The starting design was a 126-residue nanobody modelled against a DUF5678 domain-containing protein from unclassified Candidatus Altiarchaeales.

Target sequence: MTEEFLYFKRHLSELEKRYGGEVIAISDKKVIAHGKDMNKVYEDARTIVGNKHIFVTEIPKEKELLIL

Starting nanobody: EVQLVESGGGLVQPGGSLRLSCAASGRTFSRASMAWFRQAPGQEREFVAGINGSDGSTLYADSVRGRFTNSRDNSKNTLYLQMNSLRAEDTAVYYCAAGAAGGIEDLPDSEIYYYWGQGTLVTVSS

Co-folded model of the target and the binder:
């Protein structure tokens, strides 16, 4: 498990509230890019951090959290 | 609406081959990690093969390395699993999954995958 994946798991609730329905990129224990399109978010994050490790993930919308 | 739909499962003799397909729809998954998992009756779901969305690198479970080839065609939004030299222990329901792009060591962790298919049954029997 990468440090970025661990960060995502630890902050999942906060990330869902803030970025629900978007894609985020995590590096250095923070969100460094976000948006609607995974390719764009990945490229934006890569531009910011170069060849550092990034973790790019969709964040589910709040309505999906209400489905049990 | 995102869907992953597996196909290509069936009954095959030991030593045979099958090619599984996973058609993705509802969005483009070219930067998503995509993977195959399998579950045999009475067993936990296990990682089979994955492609990392960040760099396109692949990881295989030890039990399938050298026999299975995972690939994808981004123009068709489709993931493939070529399964050769099949054995009885490969019998399982095979699931396609798509999720976060991180490190290659994250691929076996089912928690990175937020979309899953319904599964396709592969039976290897003499």
């Amino acid at each position: 498990m990468t440090e970025e994946f661990l960060y995502f798991k630890r902050h999942l609730s906060e990330l869902e509230k803030r970025y629900g329905g978007e894609v985020i990129a995590i590096s250095d224990k923070k969100v460094i890019a976000h948006g609607k399109d995974m390719n764009k978010v990945y490229e934006d994050a890569r531009t910011i951090v170069g060849n550092k490790h990034i973790f790019v993930t969709e964040i589910p919308k709040e309505k999906e959290l209400l489905i049990l | 609406e995102v869907q992953l739909v597996e196909s290509g499962g069936g009954l095959v003799q030991p030593g045979g081959s099958l090619r599984l397909s996973c058609a993705a729809s509802g969005r483009t998954f070219s930067r998503a990690s995509m993977a195959w998992f399998r579950q045999a009756p009475g067993q936990e779901r296990e990682f089979v093969a994955g492609i990392n969305g960040s760099d396109g690198s692949t990881l295989y479970a030890d039990s399938v390395r050298g026999r299975f080839t995972n690939s994808r065609d981004n123009s068709k939004n489709t993931l493939y699993l070529q399964m050769n030299s099949l054995r009885a222990e490969d019998t399982a329901v095979y699931y396609c999954a798509a999720g976060a792009a991180g490190g290659i060591e994250d691929l076996p962790d089912s928690e990175i995958y937020y979309y899953w298919g319904q599964g396709t049954l592969v039976t290897v029997s003499s």

Residues are numbered sequentially along each chain, not by an antibody scheme. All structures and outcomes here were computed, and none was measured at the bench.

The nanobody's CDR3 lay along the target's F55–E58 strand and reached T2, F5 and K9 near its N-terminus. CDR1 and CDR2 met the target helix bearing M38, N39 and Y42, while the binder's R27 formed a salt bridge with the target's E58. Each candidate was built on, and compared with, the best design so far, called the template.

## Candidate 1: G102->F

With G102->F in CDR3, the nanobody was predicted to bind far worse. The glycine had only grazed the target's H53, I54 and F55, and the variant could not be placed reliably on the target. A ring may not fit here, or the loop may need glycine's flexibility.

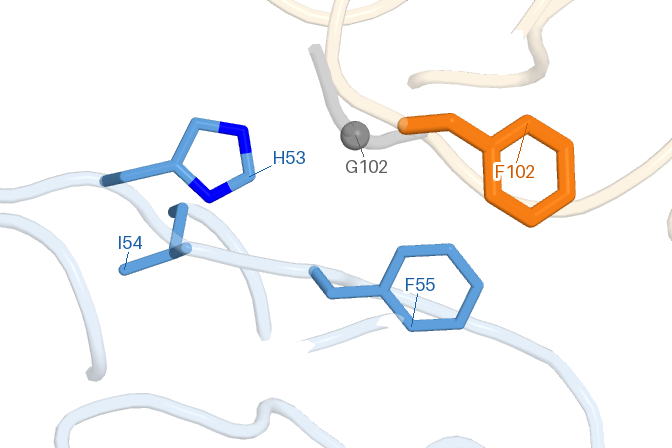
G102->F laid onto the earlier design's pose near target H53, I54 and F55, with the old side chain gray, the new one orange and target residues blue. Dashes in these pictures mark polar contacts in a single prediction; some don't hold up in repeat predictions, and the text doesn't count them.

## Candidate 2: S54->D

Predicted affinity increased with S54->D in CDR2, and this became the template. Serine had made a backbone hydrogen bond with the target's Y42. Aspartate kept it, added further hydrogen bonding and close contact with Y42, and formed a salt bridge with the target's R46. A carboxylate probably suits this helix face, where a hydrogen-bonding tyrosine sits one turn from a positive charge.

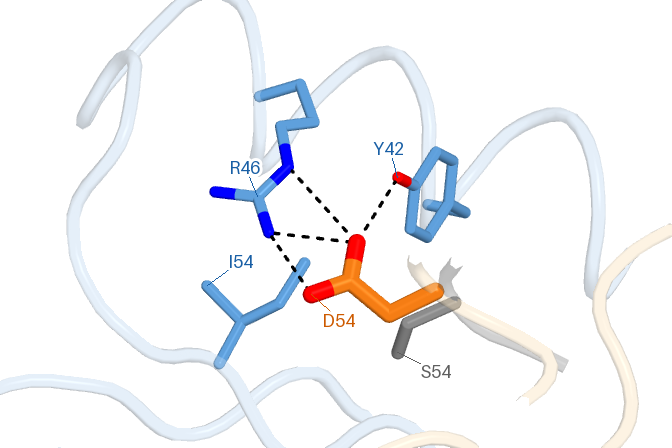
S54->D with target Y42, R46 and I54.

## Candidate 3: A101->I

The CDR3 replacement A101->I was predicted to bind better and was carried forward. Alanine had shared a backbone-to-backbone hydrogen bond with the target's V56. Isoleucine preserved it and rested its side chain against the target's Y42 and V56. Covering this nonpolar surface between helix and strand plausibly outweighed the contacts lost by the binder's A32 with target M38 and Y114 with target T57.

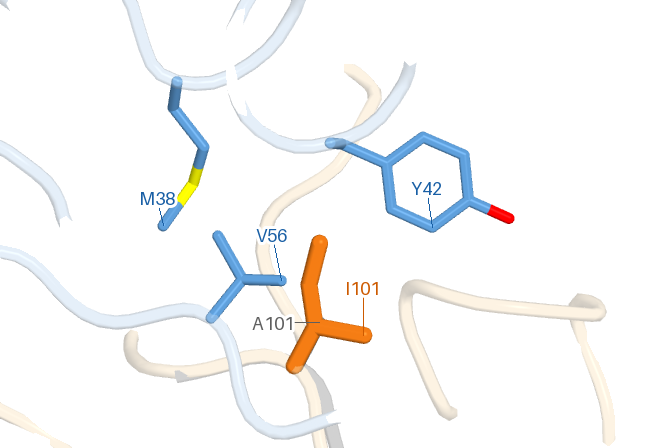
A101->I with target M38, Y42 and V56.

## Candidate 4: D106->E

D106->E in CDR3 decreased predicted affinity, so the template stayed. Aspartate had hydrogen-bonded to both the side chain and backbone of the target's T2 while touching T2 and F5. Glutamate, one carbon longer, lost the backbone bond. That loss may explain the decline, despite new contacts from the binder's I101 and G103.

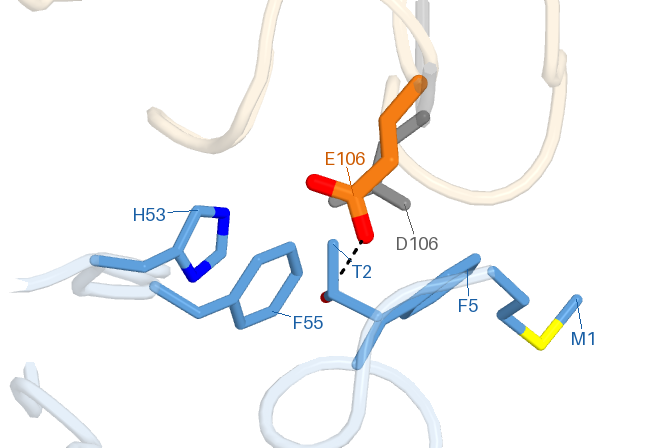
D106->E with target M1, T2 and F5.

## Candidate 5: D106->F

The D106->F variant was predicted to bind far worse. The ring touched the target's M1, T2 and F5 but could not supply aspartate's hydrogen bonds. Nearby, the binder's E105, D109 and I112 lost contact with the target's T2, F5 and F55, respectively. The polar attachment to T2 may help hold this whole stretch of CDR3 in place.

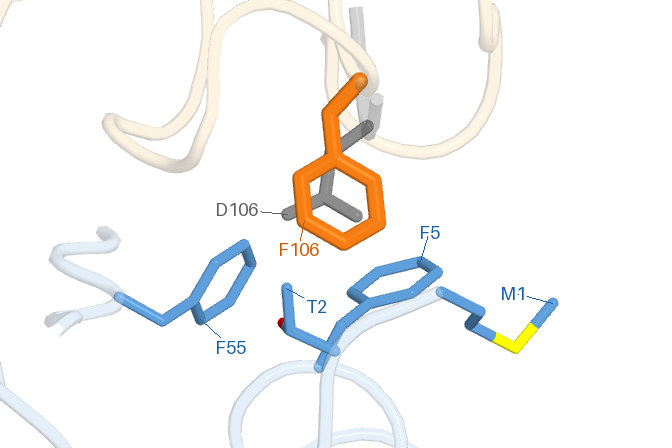
D106->F with target M1, T2, F5 and F55.

## Candidate 6: E111->D

Predicted affinity was essentially unchanged by E111->D in CDR3, which was not adopted. The shorter acid retained glutamate's salt bridge with the target's K9 and also touched the target's F5. Lysine's long, flexible side chain can probably accommodate either reach.

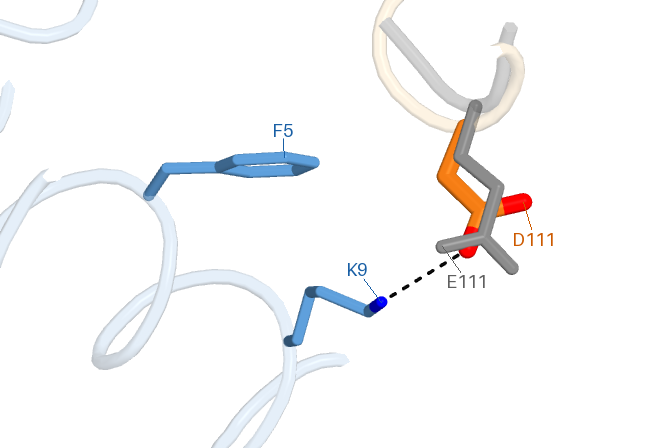
E111->D with target F5 and K9.

## Candidate 7: Y114->R

With Y114->R in CDR3, the design was predicted to bind about as well as the template, which was retained. Tyrosine had lain against the target's E58 and hydrogen-bonded to its backbone. Arginine exchanged that bond for a salt bridge with E58 and also reached the target's P60. The two ways of engaging E58 appeared roughly equivalent.

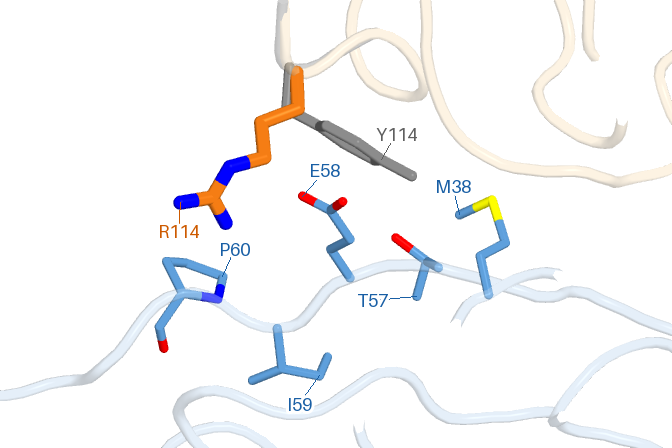
Y114->R with target T57, E58 and P60.

## Candidate 8: T28->S

T28->S in CDR1 made no real difference to predicted affinity and was left behind. Neither residue kept a lasting contact with the target, so removing a methyl group probably altered little at the interface.

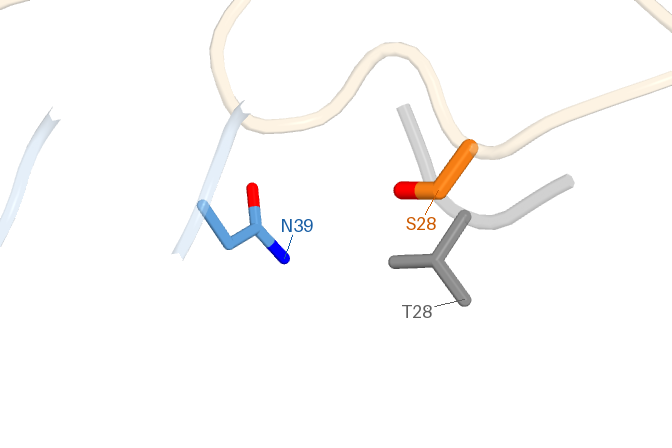
T28->S with target N39.

## Candidate 9: A32->F + D106->E

Together, A32->F + D106->E left predicted affinity about level, and neither was kept. In CDR1, the binder's A32 had just brushed the target's M38, whereas phenylalanine contacted the target's E58. Glutamate at binder position 106 this time retained both hydrogen bonds to the target's T2. Since D106->E alone had lowered predicted affinity on this template, the phenylalanine may have compensated, though it was not tested by itself.

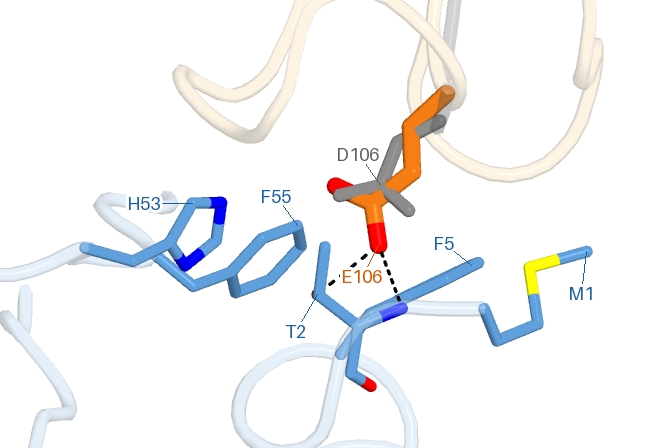
The D106->E replacement of this pair, with target M1, T2 and F5.

## Candidate 10: F29->M

The CDR1 variant F29->M was predicted to bind much like the template and did not replace it. Neither side chain engaged the target consistently. The binder's nearby R31 gained contact with the target's N39 and lost a hydrogen bond to its Y42, with little apparent net effect.

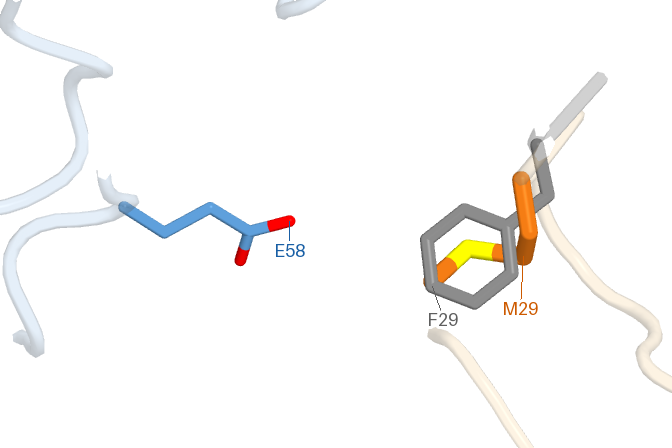
F29->M with target E58.

## Candidate 11: A100->F

Predicted affinity decreased sharply with A100->F in CDR3. Alanine had nestled against the target's F55 and T57, but phenylalanine touched only F55. Despite some new contacts elsewhere, the binder's R31 and D54 lost hydrogen bonds to the target's Y42, and Y114 lost its bond to the target's E58 backbone. Such scattered changes suggest that the ring was too large and shifted the nanobody.

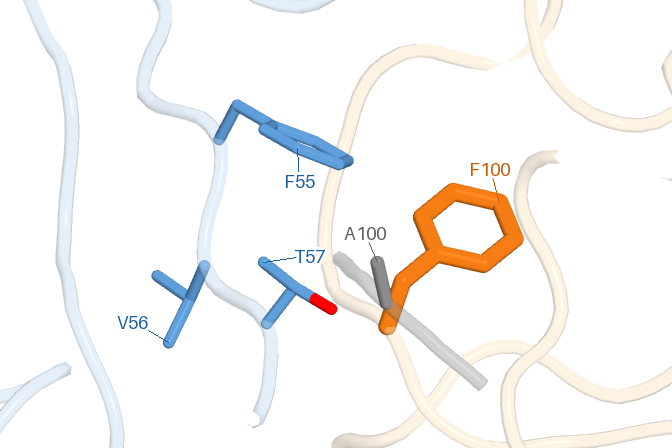
A100->F with target F55, V56 and T57.

## Candidate 12: A32->F + P108->R

The pair A32->F + P108->R was predicted to bind better and became the template. Where alanine had hardly reached the target's M38, the binder's F32 now lay against both M38 and E58. Neither proline nor arginine at CDR3 position 108 made a stable target contact. The binder's I101 also gained contact with M38, while R31 traded its hydrogen bond to target Y42 for contact with N39. The ring offers the more visible explanation, but arginine could have acted through loop shape or charge, so neither replacement can take the credit alone.

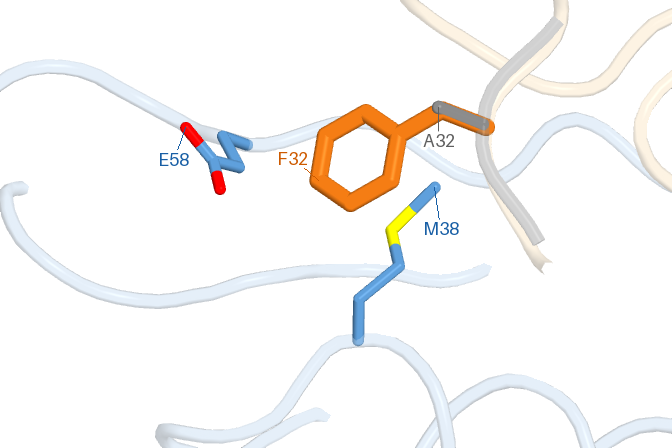
The A32->F replacement of this pair, with target M38 and E58.

## Candidate 13: D106->E

On the new template, D106->E left predicted affinity about the same and was not adopted. Glutamate preserved both hydrogen bonds to the target's T2, although the binder's E105 lost touch with T2 and its S30 gained a hydrogen bond to target N39. Glutamate thus seemed tolerable when the bond to T2's backbone survived.

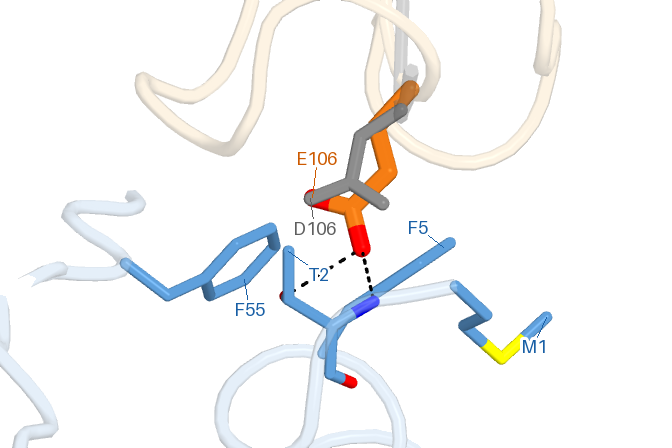
D106->E with target M1, T2 and F5.

## Candidate 14: E111->D

E111->D was again predicted to bind about equally well, so glutamate stayed. The salt bridge with the target's K9 persisted, though the binder's D54 lay less closely against target Y42. Either acid appeared adequate for the lysine.

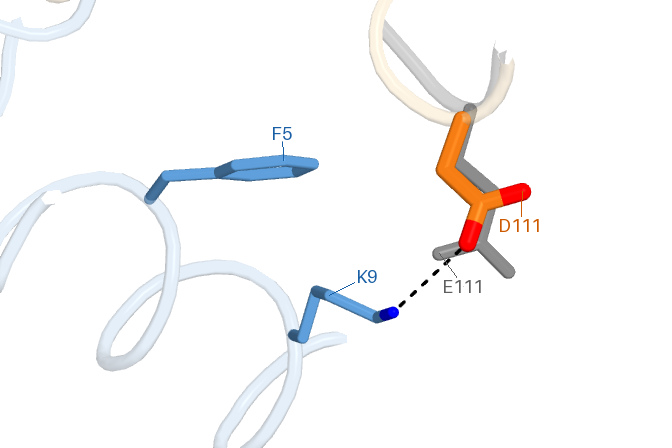
E111->D with target F5 and K9.

## Candidate 15: D54->T

Predicted affinity decreased with D54->T in CDR2, and aspartate was retained. Threonine still touched the target's Y42 but lost the hydrogen bonds to it and the salt bridge with the target's R46. Like the original serine, it offered only a neutral hydroxyl, supporting the inference that the carboxylate matters here.

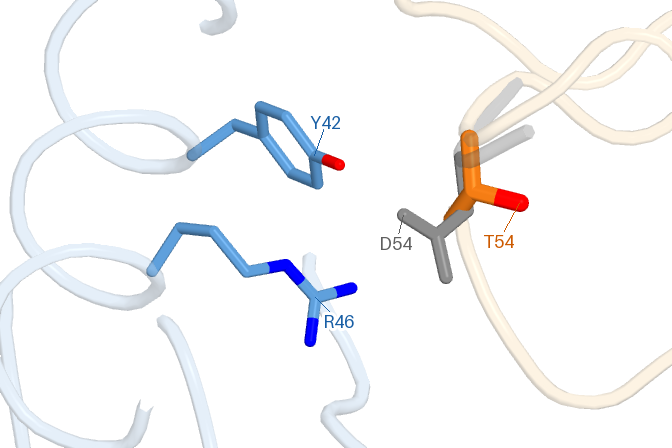
D54->T with target Y42 and R46.

## Candidate 16: D106->F

With D106->F, this template too was predicted to bind worse. The ring again met the target's M1, T2 and F5 without hydrogen bonding, and the binder's E105, D109 and I112 lost the same contacts as before. Added nonpolar surface seemed a poor substitute for the polar grip on T2.

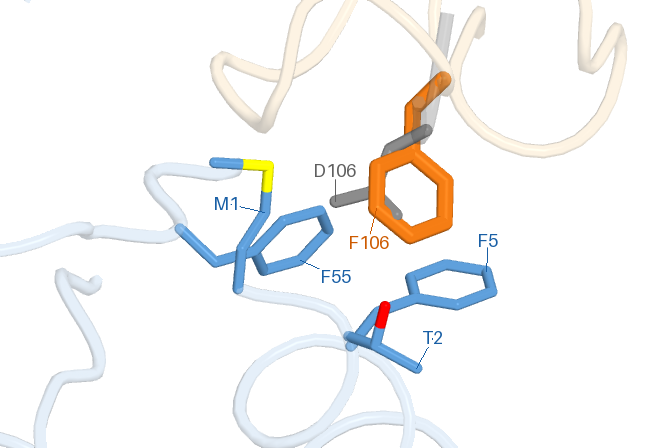
D106->F with target M1, T2, F5 and F55.

## Candidate 17: A100->V

A100->V brought a large decrease in predicted affinity and was discarded. Valine kept alanine's contacts with the target's F55 and T57, but the binder's I101 lost target M38 and its I112 lost target F55. These changes hardly explain so large a drop. Taken with the phenylalanine result, it suggests there is little room beyond a methyl group.

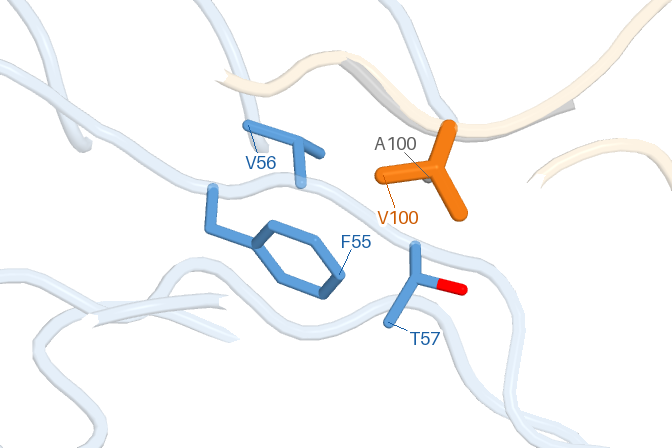
A100->V with target F55, V56 and T57.

## What the target wants

The best design was candidate 12, carrying S54->D + A101->I + A32->F + P108->R. It was predicted to bind far better than the start, with a confidently modelled interface.

Final nanobody: EVQLVESGGGLVQPGGSLRLSCAASGRTFSRFSMAWFRQAPGQEREFVAGINGDDGSTLYADSVRGRFTNSRDNSKNTLYLQMNSLRAEDTAVYYCAAGAIGGIEDLRDSEIYYYWGQGTLVTVSS

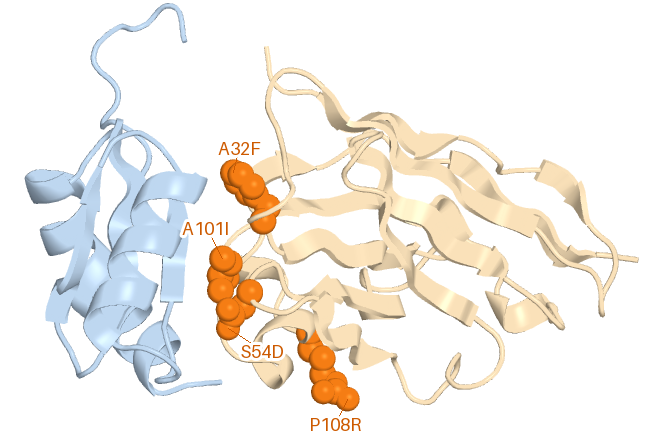
The final complex, with the target pale blue, the binder pale orange and side chains that differ from the start as orange spheres.

Along the target's strand, the predictions favor a small alanine at binder position 100 against F55 and T57, and glycine at 102. Between them, binder position 101 suits a larger aliphatic side chain that covers the target's M38, Y42 and V56 while keeping its backbone bond. The binder's F32 beside target M38 and E58 was favored in combination with R108.

Around this core, the predictions favor acids: aspartate at binder position 54 for the target's Y42 and R46, aspartate as the more dependable choice at 106 for T2, and either acid at 111 for K9. The target's E58 accepted tyrosine or arginine at binder position 114, and also engaged the binder's R27 and Y115. The replacements to avoid, on these predictions, are added bulk at binder positions 100 and 102, an aromatic ring at 106, and a neutral hydroxyl in place of the acid at 54.